The target is membrane-bound lytic murein transglycosylase D from Moraxella.

Target sequence: MARKIYQEMGVSPDLVPILLAQLHAESGWNPSAVSPAQAQGLSQFIPSSARRFGVKYGTSDAAVRTQIQGQVKYMNYLLGFFNGNLNHALSAYNWGEGNMQKHLQGKRQMPAETRSYVPKIKRLSGYYR

Starting binder sequence: SEKARKYRLILFLIMKRILRKMRKAAGGGDGDDDEFDKVTPESYAKLSAETQEKVLARLEAKIKGNKAAVAALKMVKRLIA

Backbone model:
């Protein structure tokens, strides 16, 4: 299902393993996952971002589709925001583009979770290639 | 085949994650010490296909006692297919 949605949305073949690994890392493929920070679903959107990117929570095929589509939409936005820099876009997915922007300016330290996120995604992506 | 091997590796990682969450929700467990619970991703990757399937079967059997975890595993298999 996820690979088919990525194909339908025109996701670059080189990015597909990264996006699959991202869903693995974010939720372990569990559409019912809820974090302490109120991020929910396969793609771990908080309510404000879910509204912005058209994400519906839940385990139905329709809800799951919006979660995967929302992941693609948000990653495309972040890639544009960071001039195609994949590592910055991935870090910002985990931490927020505002925090990541301040980090690049030397104004904010990246927390441990975000520092480990990009290496984790890259390791997992090998399983999905 | 390499595709089947990668699928087994993914399922291994996901089942281990599901089991960790089950044990955390139950307040930690002491029943997690059988030989297959201690298999790392690195050691699992080196096993024969037959042994890899046996490890997956053991992990799945541990999940079958939890209805939410069974539903989660079924969803994973459908999503990554």
């Amino acid at each position: 299902m996820a690979r088919k949605i990525y194909q339908e949305m025109g996701v670059s073949p080189d990015l597909v393993p990264i996006l699959l690994a991202q869903l693995h890392a974010e939720s372990g493929w569990n559409p019912s996952a809820v974090s302490p920070a109120q991020a929910q679903g396969l793609s771990q959107f908080i309510p404000s971002s879910a509204r912005r990117f058209g994400v519906k929570y839940g385990t139905s095929d329709a809800a799951v589709r919006t979660q995967i589509q929302g992941q693609v939409k948000y990653m495309n936005y972040l890639l544009g925001f960071f001039n195609g820099n994949l590592n910055h876009a991935l870090s910002a997915y985990n931490w927020g583009e505002g925090n990541m922007q301040k980090h690049l300016q030397g104004k904010r330290q990246m927390p441990a979770e975000t520092r480990s996120y990009v290496p984790k995604i890259k390791r997992l992506s090998g399983y999905y290639r | 085949s390499e595709k089947a091997r990668k699928y087994r590796l993914i399922l291994f990682l996901i089942m281990k994650r599901i089991l960790r969450k089950m044990r955390k929700a139950a307040g930690g467990g002491d029943g997690d010490d059988d030989e297959f619970d201690k298999v790392t991703p690195e050691s699992y990757a080196k096993l024969s296909a037959e042994t890899q399937e046996k490890v997956l079967a053991r992990l799945e059997a541990k999940i079958k006692g939890n209805k939410a975890a069974v539903a989660a595993l079924k969803m994973v298999k459908r999503l990554i297919a």

All structures and binding outcomes described here are computed predictions, not measurements.

## Round 1: R17Q

R17Q, in the binder's first helix, ranks about level with the starting design. Arginine hydrogen-bonds to the backbone of target H24 and rests against G28, whereas glutamine bonds to the G28 backbone. Binder I14 also loses contact with target G28 and W29. One backbone bond may be standing in for another, and the starting design remains the current lead.

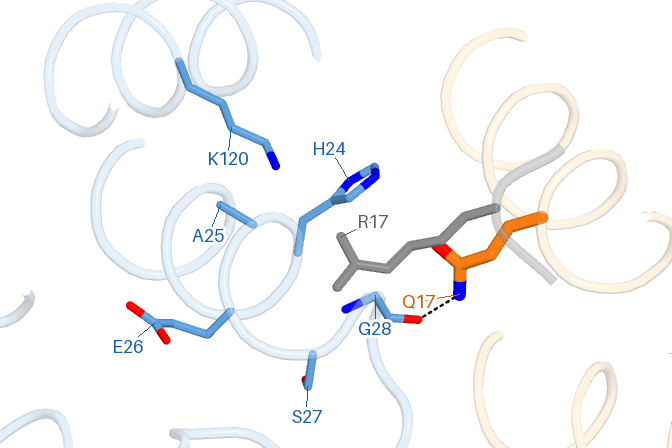
R17Q beside target H24 to G28 and K120, with the old side chain in gray, the new one in orange and target residues in blue. These views use one predicted model apiece and draw its polar contacts as dashes; the text goes by what most predictions agree on, which may be fewer bonds.

## Round 2: L9P and R78Y

Pairing L9P in helix 1 with R78Y in helix 4 leaves the ranking essentially unchanged. Proline touches target Y127 as leucine does, although it usually strains a helix. Tyrosine replaces the salt bridge to target D61 with a hydrogen bond and lies against D61 and M1, which may compensate for the lost charge pairing. Neither substitution is kept.

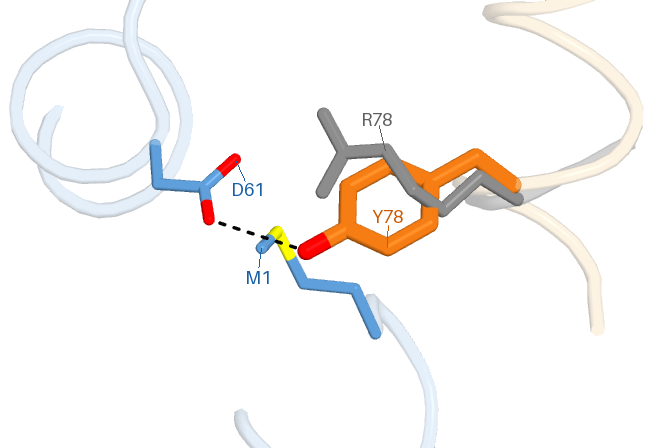
R78Y with target M1 and D61.

## Round 3: R17N and V76W

With R17N in helix 1 and V76W in helix 4, the design comes out far behind in the prediction. It cannot be placed reliably on the target, so its contacts are unknown. In the current lead, binder V76 sits against target W29, where a bulky tryptophan may not fit. The tolerance of glutamine at position 17 points toward V76W as the cause, but the pair leaves this unsettled. Both are dropped.

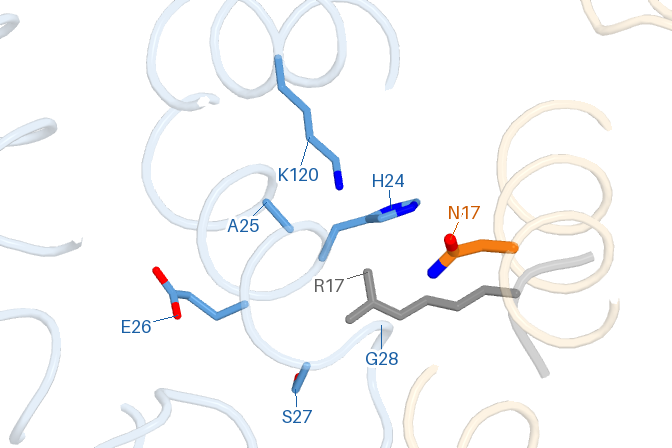
R17N with target H24 to G28 and K120.

## Round 4: L13G

L13G, in helix 1, makes little difference by the score and is not carried forward. Removing the side chain ends its packing against target H24 and Y127, and binder R17 loses its bond to H24. Meanwhile, binder K6 and R78 gain hydrogen bonds to the target backbone at G126 and M1, respectively, perhaps offsetting the losses.

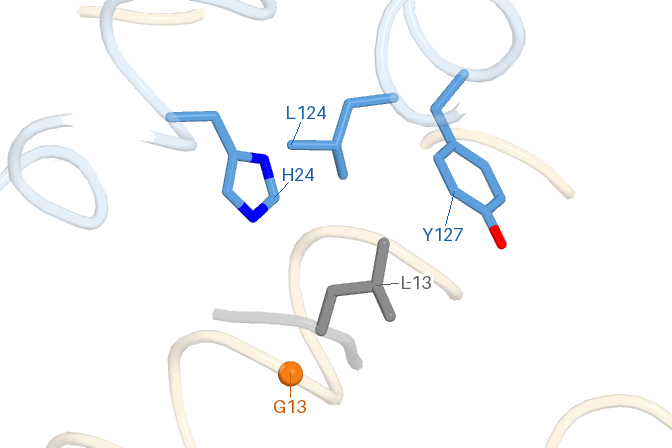
L13G with target H24, L124 and Y127.

## Round 5: I10M and L13V

The helix 1 pair I10M and L13V ranks lower than the current lead. Methionine keeps target Y128 and reaches L20 but gives up Y127, while valine keeps Y127 but gives up H24. Binder I14 and R17 also lose their contacts with target H24, suggesting that the helix sits less snugly there. Since glycine is tolerated at position 13, a smaller side chain there is unlikely to be the whole explanation. Neither substitution can be blamed alone, and both are set aside.

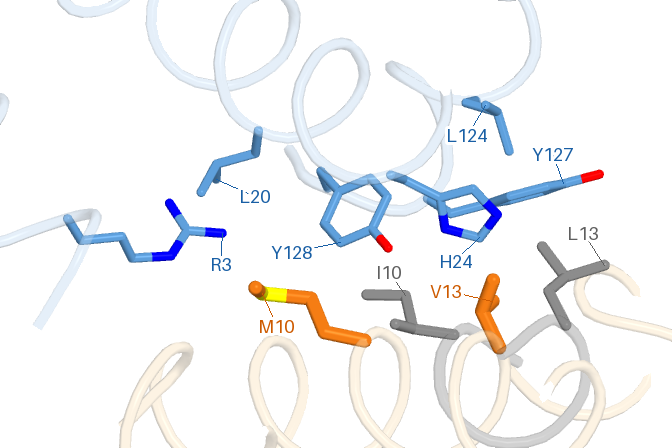
I10M and L13V with target R3, L20, H24, L124, Y127 and Y128.

## Round 6: I14V and L79P

Combining I14V in helix 1 with L79P in helix 4 gives a design that is far inferior by the score. No dependable model of the complex emerges. In the current lead, binder I14 touches target H24, G28 and W29. Binder L79 nestles among target M1, W29 and L42, and its backbone hydrogen-bonds to that of M1 and A2. Proline lacks both an amide hydrogen and leucine's reach, so it could disrupt this arrangement, though the shorter valine may contribute too. The pair is discarded.

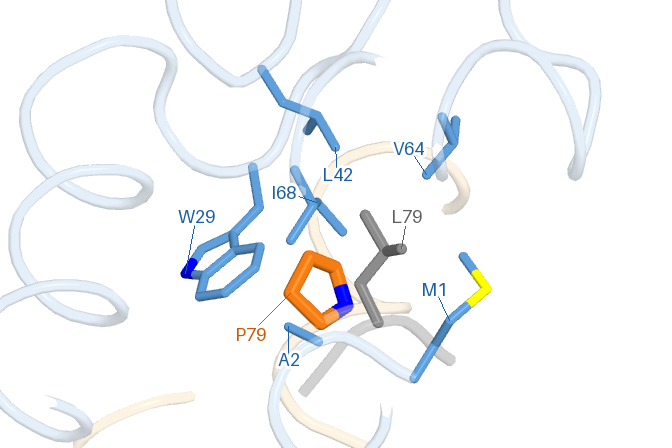
L79P, laid onto the earlier design's pose, with target M1, A2, W29, L42, V64 and I68.

## Round 7: R17S

R17S comes out about even with the current lead and is not kept. Serine has no lasting contact with the target, so arginine's interactions with H24 and G28 disappear, while binder R78 gains a backbone hydrogen bond with target M1. Together with the glutamine result, this suggests that arginine is dispensable here.

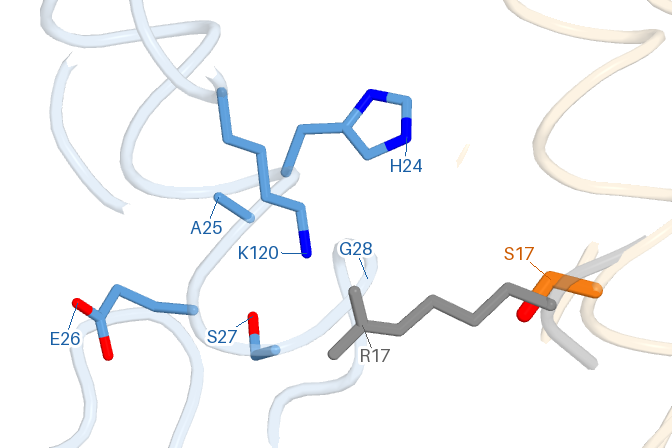
R17S with target H24 to G28 and K120.

## Round 8: K21N and V76A

K21N in helix 1 and V76A in helix 4 together rank higher. Position 21 has no consistent target contact before or after, and alanine still touches target W29. Binder I80 gains a hydrogen bond from its backbone to target R3, while binder I14 loses contact with H24 and G28. A smaller residue at 76 may let helix 4 settle more comfortably, which would fit the large drop for the pair containing tryptophan, but an indirect effect of K21N cannot be excluded. Both substitutions enter the current lead.

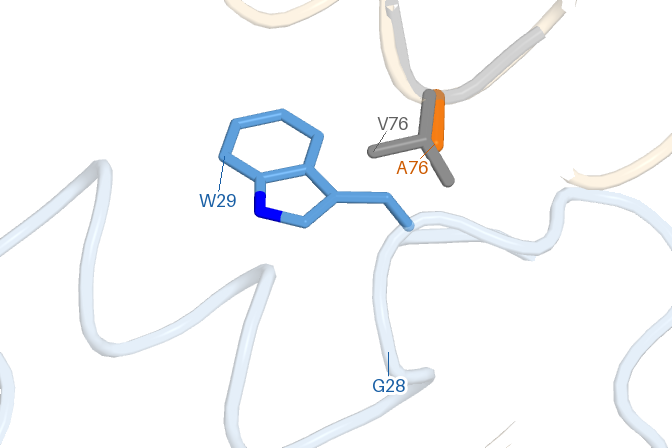
V76A with target G28 and W29.

## Round 9: K6I

K6I, early in helix 1, comes out behind in the prediction. Lysine hydrogen-bonds to the backbone of target R129, whereas isoleucine only grazes Y127. The bond between binder I80 and target R3 also disappears. A long, flexible, positively charged side chain may suit this end of the target chain better than a branched hydrophobic one, and K6 stays.

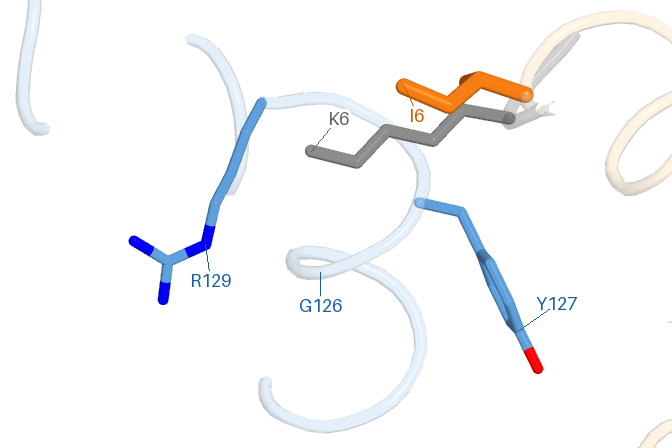
K6I with target G126, Y127 and R129.

## Round 10: A72H

A72H, in helix 4, is superior by the score. Alanine makes no sustained contact with the target, but histidine hydrogen-bonds to the backbone of target G28 and leans against N30. Its ring offers both polar atoms and a flat packing surface, which probably helps by extending the interface along this loop. H72 joins N21 and A76 in the current lead.

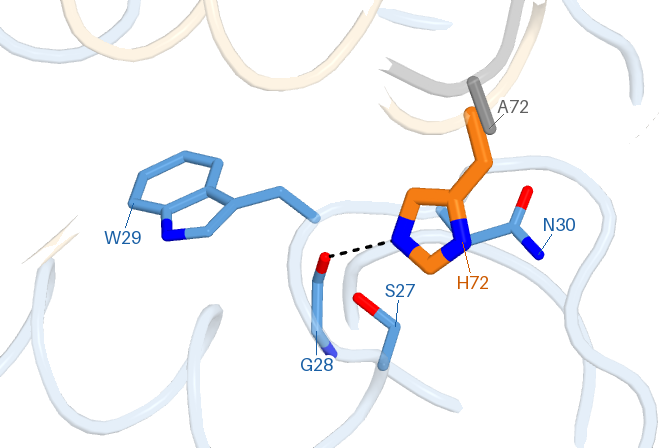
A72H with target S27, G28, W29 and N30.

## Round 11: L13K and R17W

Introducing L13K and R17W into helix 1 produces a near tie. Lysine retains contact with target H24 and Y127 and adds L124, presumably through its hydrocarbon stem. Tryptophan covers target H24, A25, S27 and G28, giving up arginine's hydrogen bonds to the H24 and A25 backbone but also removing a positive charge near target K120. These gains and losses may cancel, and the current lead is unchanged.

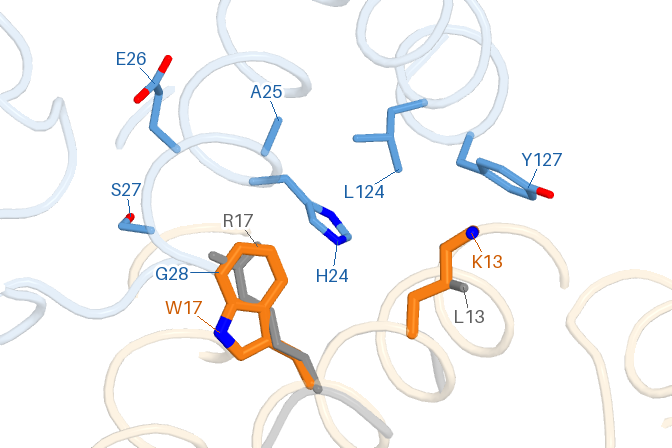
R17W and L13K with target H24 to G28, L124 and Y127.

## Round 12: L9I

L9I, in helix 1, comes out ahead in the prediction and is carried forward. Leucine and isoleucine both lie against target Y127, and the new contact appears elsewhere, between binder L79 and target V64. A subtle shift in how the binder sits is possible, but the local contacts do not explain the gain.

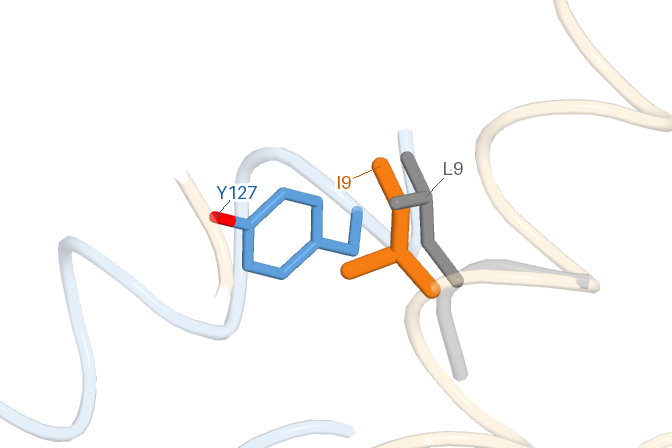
L9I with target Y127.

## Round 13: I9Q

At the same position, I9Q ranks on a par with the current lead. Glutamine also rests against target Y127, as its methylene groups and flat amide can do with an aromatic ring. The site therefore seems not to require a strongly hydrophobic residue. I9 is retained.

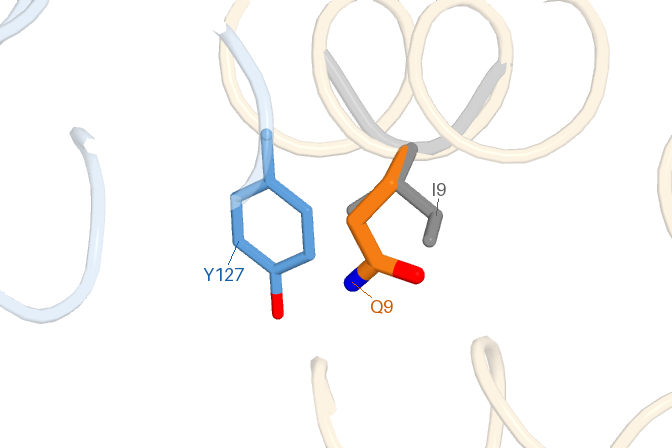
I9Q with target Y127.

## Round 14: K6R

By the score, K6R is neither superior nor inferior, so lysine remains. Both side chains touch target Y127, but arginine lacks the hydrogen bond to the R129 backbone. Losing that bond is thus unlikely to explain the isoleucine result by itself. Length or positive charge, which lysine and arginine share, fits the results better.

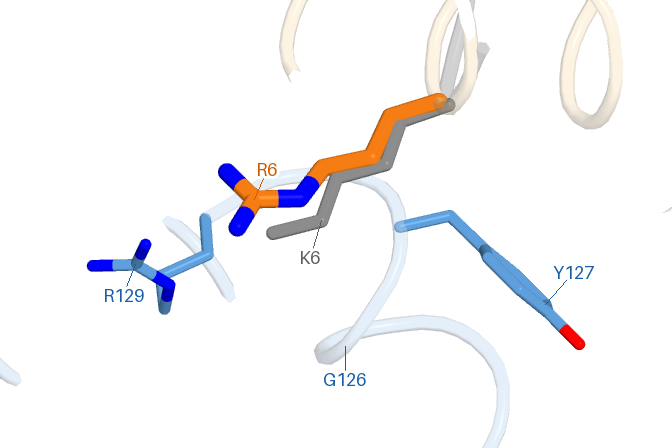
K6R with target G126, Y127 and R129.

## Round 15: I14L

I14L, in helix 1, finishes roughly level in the prediction and is not adopted. In the current lead, isoleucine touches target W29, and leucine keeps that contact while adding H24 and G28. A hydrophobic side chain of the same size appears to serve equally well, and touching more of the target does not necessarily raise the ranking.

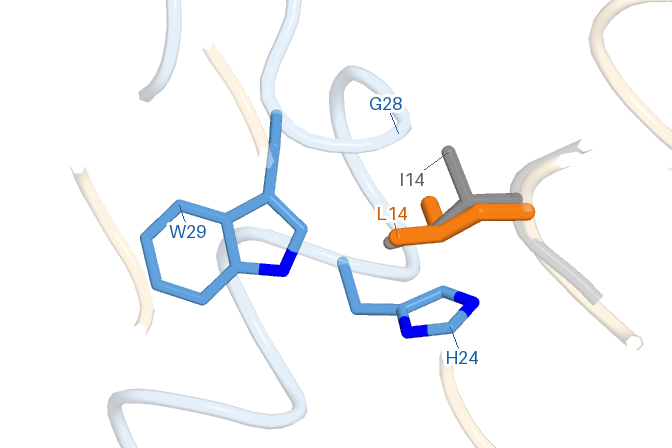
I14L with target H24, G28 and W29.

## Round 16: I14Y

I14Y ranks far lower than the current lead. Isoleucine fits against target W29, but the tyrosine variant yields no trustworthy placement from which to read contacts. Given that leucine is tolerated, the likely problem is that a large ring with a polar tip does not fit the space beside target H24, G28 and W29. I14 stays.

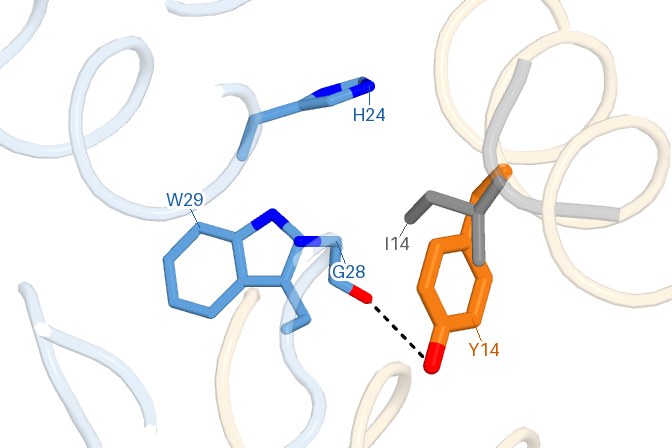
I14Y with target H24, G28 and W29.

## The final design

The best design overall is the one from round 12. It carries L9I, K21N, A72H and V76A, ranks far higher than the starting design, and has a confidently predicted interface.

Final binder sequence: SEKARKYRIILFLIMKRILRNMRKAAGGGDGDDDEFDKVTPESYAKLSAETQEKVLARLEAKIKGNKAAVAHLKMAKRLIA

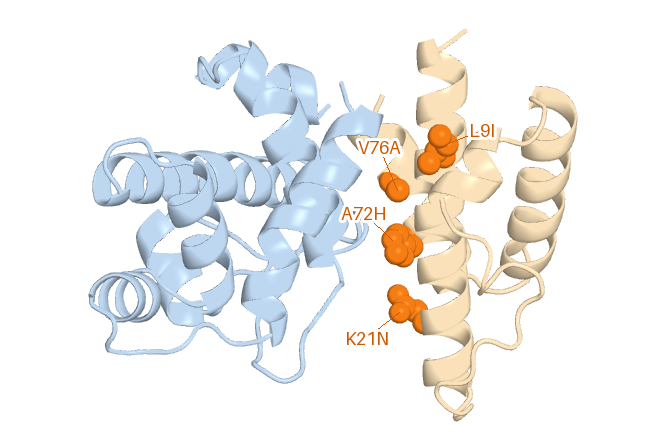
The whole final complex, with the target in pale blue, the binder in pale orange and the side chains that differ from the start as orange spheres.

## What the predictions favor

The modelled interface rests on binder helices 1 and 4, which meet around target W29. Binder I14, A76, L79 and I80 all touch this tryptophan. The predictions favor a medium-sized aliphatic residue at 14, either isoleucine or leucine, and probably a small residue at 76, although alanine's gain comes jointly with K21N.

Along helix 4, histidine is preferred to alanine at 72, where it reaches target G28 and N30. Binder M75 lies against target P31, though no alternative is tested. Position 78 engages target D61, and either a salt bridge or a hydrogen bond appears acceptable. Binder residues 79 to 81 use their backbone to bond with target residues 1 to 3, while the L79 side chain occupies a hydrophobic patch formed by target M1, W29, L42 and V64.

Along helix 1, the predictions favor lysine or arginine at 6 and isoleucine or glutamine at 9, both beside target Y127. Isoleucine at 10 spans target Y127 and Y128 and is the safer choice there. Positions 13 and 17, near target H24, accept side chains of widely differing size and polarity.

The clearest substitutions to avoid are tyrosine at 14 and, less severely, isoleucine at 6. The predictions also disfavor I10M with L13V, and strongly disfavor R17N with V76W and I14V with L79P. Taken together, they favor a binder that surrounds target W29 without crowding it and keeps the end of helix 4 free to hydrogen-bond with the start of the target chain.